Scientist: The surface this minibinder covers is the edge of a sheet near the C-terminus of a Peptostreptococcus endonuclease, along with the neighbouring loops and helices.

The target sequence is: MYFTYLLRCKDDSLYCGYTNDIVHRMELHKAGKGAKYVRAKGFHKLEFYIVSNTKSDAMKFEVYIKKLSKLEKEKLVRGECNSLDRLGIYYQLVLSTRI

The 85-residue starting binder is: GLTRKEILIALLEKALKEELKRMGKKKKVDVDIVKPNDPNDNIVTIRFDKDKMSKKEVKKLEKVLKEVAKEIGGFELRFERVPLQ

The predicted pose of the binder on its target:
Amino acid sequence: MYFTYLLRCKDDSLYCGYTNDIVHRMELHKAGKGAKYVRAKGFHKLEFYIVSNTKSDAMKFEVYIKKLSKLEKEKLVRGECNSLDRLGIYYQLVLSTRI
Amino acid sequence: GLTRKEILIALLEKALKEELKRMGKKKKVDVDIVKPNDPNDNIVTIRFDKDKMSKKEVKKLEKVLKEVAKEIGGFELRFERVPLQ
């Protein structure tokens, strides 16, 4: 299983990546051992992720999401995923809410 | 505008927050809302953390959330009490 995600940086920016292990990847970002962008901006929070069956599908989602504006990425964070549905690729949306 | 599915998720999150506050839950709890993107699958699963939510608490939330889904229509809610990881 593969994961495409948006994480929130401390400057309020959103970073998109993909991984085969979402828990481990977030630990790396928190420790300052992840992507250069996230190391420079600082990890704050995992906002959104989707689960795909293949690495290829997760990479297609990452390419697509990286091209989105900040405003469009914020829609995904709210669970507004019509743009992803239009790709015609299976995924499961997971929204983790801490209440 | 928002789709009916997006409206459902927003209302479910709002109802969860309000009811957990009313129940006196002062510590934060994690809740997962999971749905496939398959247009023929109208099941939305809500996973509660087994270690932080009792069966009685989950049943109380199920009642409130089912009323939210009923008002929108066209969705089936499923509830799971599982270790979240």

How do they meet?

Colleague: The binder's first strand pairs with the target strand from Leu93 to Ile99, and its first helix lies alongside. All structures and outcomes here are computed predictions, not measurements.

Scientist: What does D32N do to the starting binder?

Colleague: Binder Asp32, in the pairing strand, touches target Val94 and hydrogen-bonds to Ser96. The mutant ranks about the same, so the start remains our working design. Asn32 keeps only the Val94 contact, suggesting that the hydrogen bond is dispensable.

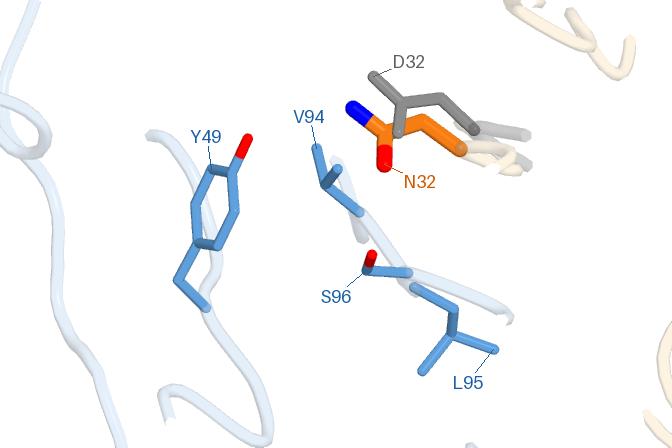
D32N is shown with the old side chain gray, the new one orange, and target residues including Val94 and Ser96 blue. Throughout, dashed lines are the polar contacts of just the one model drawn; only those that persist from model to model count as bonds in the text.

Scientist: And N37L?

Colleague: Binder Asn37, in the loop after that strand, rests against target Tyr90 and Tyr91 and hydrogen-bonds to the backbone of Ile89 and Tyr91. Predicted affinity decreases, so asparagine stays. The mutant cannot be placed reliably, perhaps because leucine has no side-chain amide to bond with that backbone.

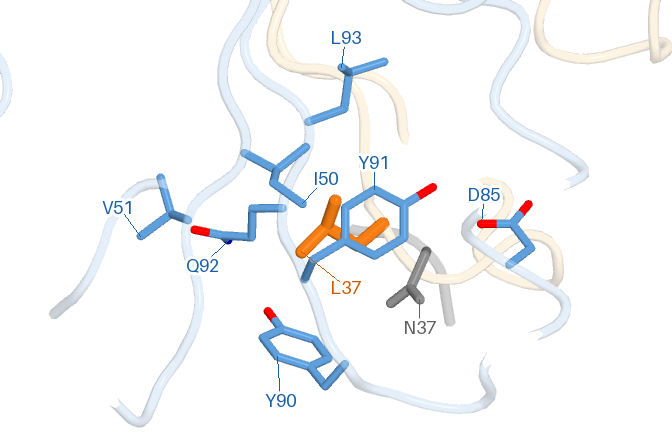
N37L is laid onto the earlier design's pose near target Tyr90 and Tyr91.

Scientist: What about K35V/P36S?

Colleague: At the strand's end, binder Lys35 touches target Leu93 and pairs with its backbone, while Pro36 meets target Tyr90. This mutant ranks higher and becomes the working design. Val35 and Ser36 make the same contacts, which leaves the gain unexplained. Valine favors strands and proline generally strains them, so either mutation could help.

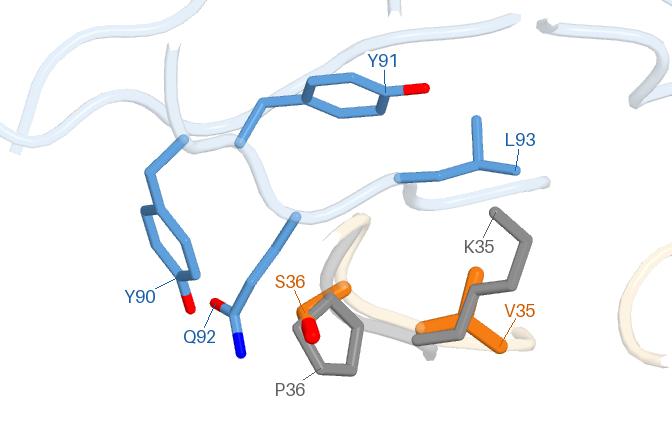
K35V/P36S is shown beside target Tyr90 through Leu93.

Scientist: How does I9Y/E13Q fare?

Colleague: In the binder's first helix, Ile9 touches target Leu95, and Glu13 contacts and hydrogen-bonds to target Thr97. Predicted affinity increases, and both mutations carry forward. Tyr9 reaches target Gly79, Gln13 keeps the hydrogen bond, and binder Thr3 now meets target Asn82. The larger ring may cover the target loop better, though neither mutation is tested alone.

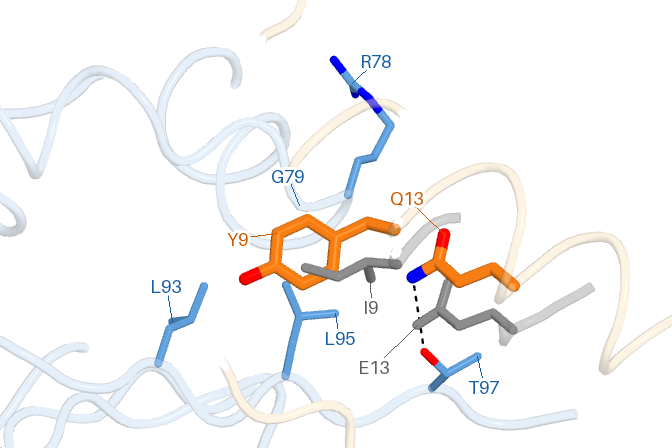
I9Y/E13Q appears with target Gly79, Leu95 and Thr97.

Scientist: What happens with V31N/N37L?

Colleague: Binder Val31 pairs with the backbone of target Thr97, and Asn37 holds the target loop around Tyr91. The mutant is far less likely to bind, by the model, and is dropped. Its placement is uncertain. N37L is already unfavorable alone, and a polar asparagine at position 31 may further unsettle the strand.

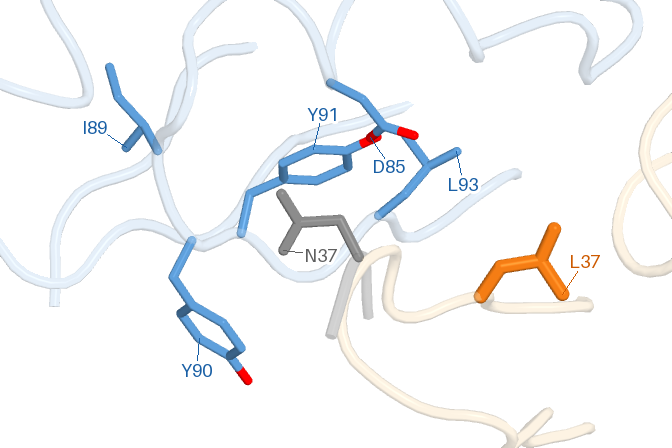
N37L from this pair is laid onto the earlier design's pose beside target Ile89, Tyr90 and Tyr91.

Scientist: And Q13S/D32I?

Colleague: Binder Gln13 hydrogen-bonds to target Thr97, while Asp32 lies against target Val94 and bonds to Ser96. Predicted affinity is much lower, so neither mutation stays. Ser13 keeps its bond, but Ile32 only grazes target Val94 and Leu95. Other contacts shift, with binder Thr3 and Gln85 leaving target Asn82 and Val23. Branched isoleucine may fit poorly, but the shorter serine could also be responsible.

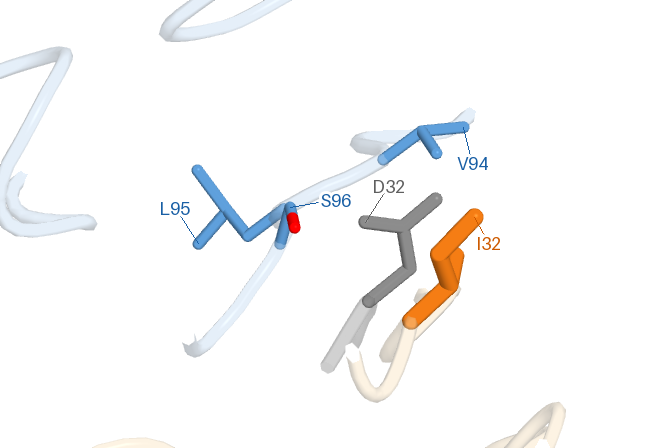
D32I is shown opposite target Val94, Leu95 and Ser96.

Scientist: What does E6Y/D30S do?

Colleague: Binder Glu6, in the first helix, touches target Glu80 and hydrogen-bonds to the backbone of Cys81 and Asn82. Binder Asp30, in the strand, forms a salt bridge with target Arg98. The mutant ranks lower and is set aside. Tyr6 bonds instead to target Asp85 and Tyr91, and Ser30 hardly reaches Arg98. Losing either carboxylate could account for the result.

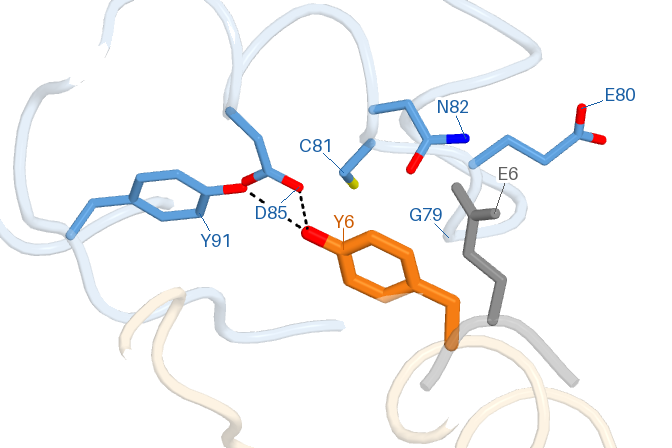
E6Y appears with target Glu80, Cys81, Asn82, Asp85 and Tyr91.

Scientist: And D30A by itself?

Colleague: This replaces the same binder aspartate that pairs with target Arg98. Predicted affinity decreases, so Asp30 stays. Ala30 merely brushes target Thr97. Contacts shift elsewhere too, but the likeliest cost is the missing salt bridge, which neither alanine nor serine can form.

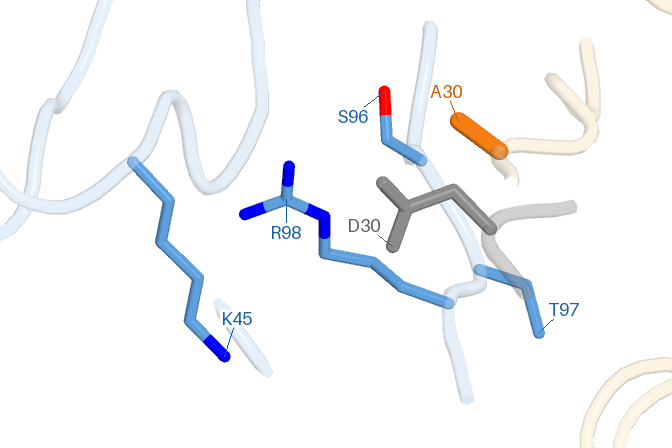
D30A is shown near target Thr97 and Arg98.

Scientist: How about N37L/R47H?

Colleague: Binder Asn37 bonds to target Ile89 and Tyr91, whereas Arg47, on the binder's second strand, only skims target Tyr49 and Val94. This mutant ranks far lower than the working design and is dropped. No dependable arrangement emerges. Losing the asparagine probably hurts again, and the histidine's share is unknown.

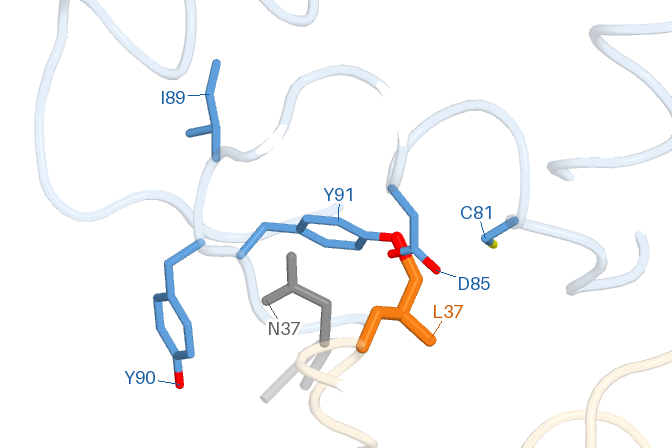
N37L is drawn with target Ile89, Tyr90 and Tyr91.

Scientist: What does D32N do in the current working design?

Colleague: Binder Asp32 touches target Val94 and Ser96, hydrogen-bonding to the latter. Here predicted affinity is higher, and Asn32 is kept. Again only the Val94 contact remains, so the contacts don't explain the gain. Since the same mutation is neutral in the starting binder, its effect may depend on the surrounding sequence.

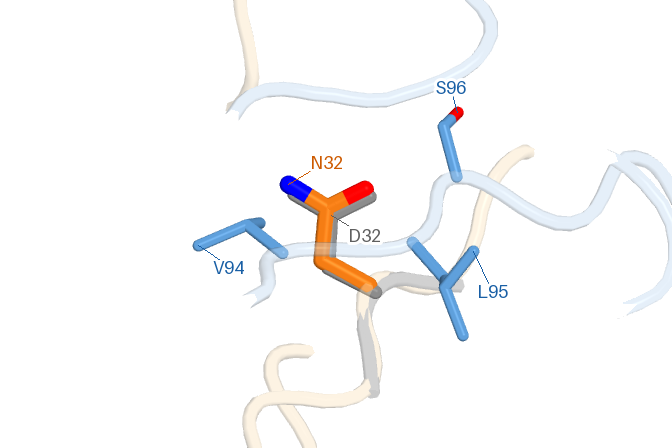
D32N is shown beside target Val94, Leu95 and Ser96.

Scientist: And L20W?

Colleague: Binder Leu20, further along the first helix, leans on target Ile99. The mutant is more likely to bind, by the model, and becomes the working design. Trp20 keeps that contact, and binder Val29 gains one with Ile99 as binder Leu16 and Lys28 lose theirs. The broad indole ring may enclose this hydrophobic side chain better.

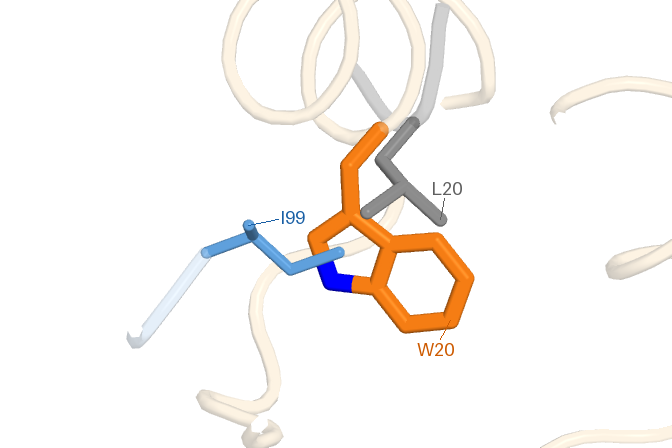
L20W appears next to target Ile99.

Scientist: What about E6D?

Colleague: Binder Glu6 still touches target Glu80 and bonds to the backbone of Cys81 and Asn82. Predicted affinity is lower, so glutamate remains. Asp6 keeps the Glu80 contact and the Cys81 bond but misses Asn82, which bonds to binder Gly1 instead. With the charge unchanged, the shorter reach is the probable cause.

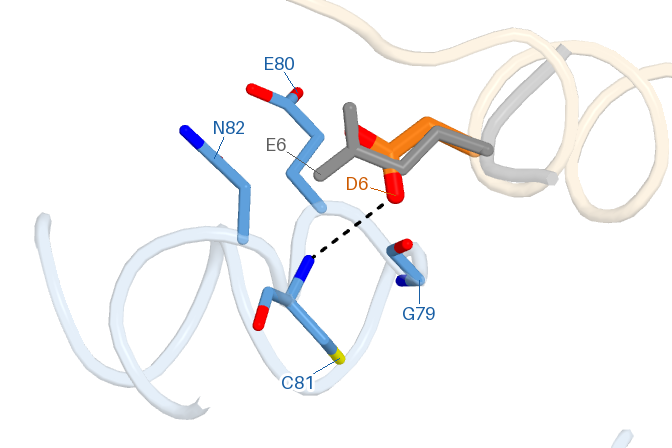
E6D is shown along target Gly79 through Asn82.

Scientist: And E6R?

Colleague: Starting from that same glutamate, bonded to target Cys81 and Asn82, predicted affinity decreases, and the mutation is not kept. Arg6 touches Cys81 and forms a salt bridge with target Asp85, but both backbone bonds disappear. Arginine, aspartate and tyrosine all lose at least one, suggesting that this site suits an acceptor with glutamate's reach.

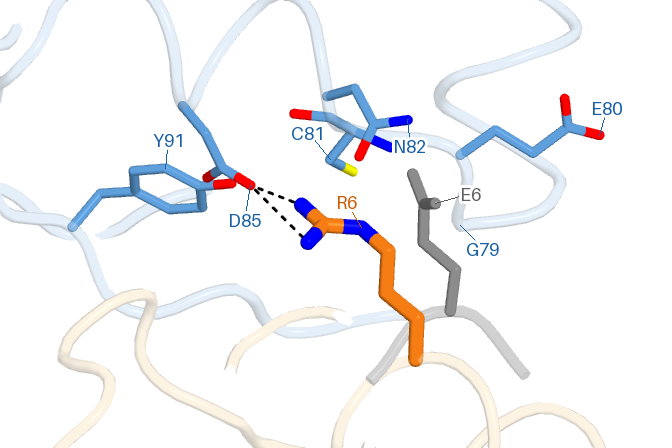
E6R appears with target Cys81, Asn82 and Asp85.

Scientist: How does L16V fare?

Colleague: Binder Leu16, in the first helix, has only glancing contact with target Thr97 and Ile99. The mutant ranks much lower, and leucine stays. Val16 actually sits against Ile99, so the contacts offer little explanation. Valine is smaller and less suited to helices, and may weaken the binder's own fold.

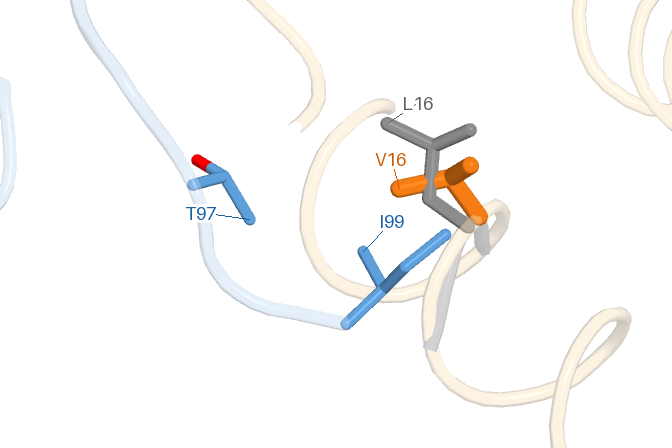
L16V is shown near target Thr97 and Ile99.

Scientist: What happens with V35L?

Colleague: Binder Val35 pairs with the backbone of target Leu93. Predicted affinity increases, and Leu35 joins the working design. It preserves the pairing and reaches target Leu95, although binder Ser36 loses contact with target Tyr90 and Gln92. The longer side chain plausibly buries more hydrophobic surface.

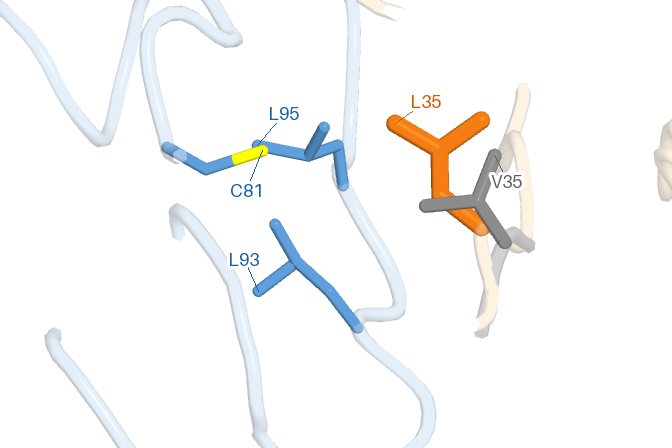
V35L appears with target Cys81, Leu93 and Leu95.

Scientist: And N32M?

Colleague: Binder Asn32 rests against target Val94. Predicted affinity is essentially unchanged, so asparagine stays. Met32 touches both Val94 and Ser96, and binder Asp38 meets target Tyr90, but these extra contacts apparently add little.

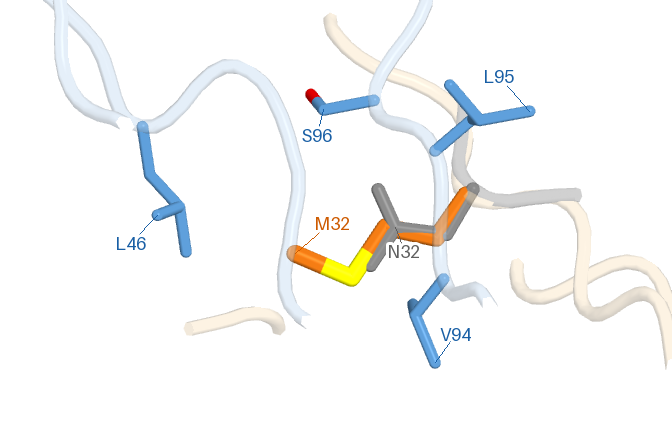
N32M is shown with target Leu46, Val94 and Ser96.

Scientist: Which design comes out best overall?

Colleague: The one carrying I9Y/E13Q/L20W/D32N/K35L/P36S. It ranks far higher than the start, and its interface is predicted with confidence.

Its sequence is: GLTRKEILYALLQKALKEEWKRMGKKKKVDVNIVLSNDPNDNIVTIRFDKDKMSKKEVKKLEKVLKEVAKEIGGFELRFERVPLQ

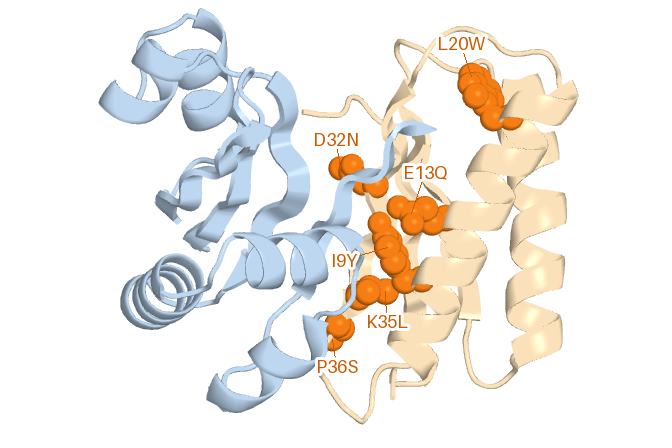
The whole final complex has the target pale blue and the binder pale orange, with side chains that differ from the start as orange spheres.

Scientist: So what does this target want from a binder?

Colleague: The predictions favor a strand whose positions 29, 31, 33 and 35 pair with the backbone of target Ile99, Thr97, Leu95 and Leu93. Polar binder side chains appear to anchor it: Asp30 at target Arg98, Asn37 at the backbone of target Ile89 and Tyr91, and Glu6 at that of target Cys81 and Asn82.

They also favor hydrophobic cover, with binder Trp20 over target Ile99 and binder Leu35 against target Leu95. Binder Tyr9 and Gln13 are supported only as a pair, and Ser36 only alongside a change at 35. Position 32 accepts asparagine or methionine.

The binder changes to avoid, by the model, are leucine at 37, a shorter or positive side chain at 6, loss of the acid at 30, and valine at 16, even though the leucine there scarcely meets the target.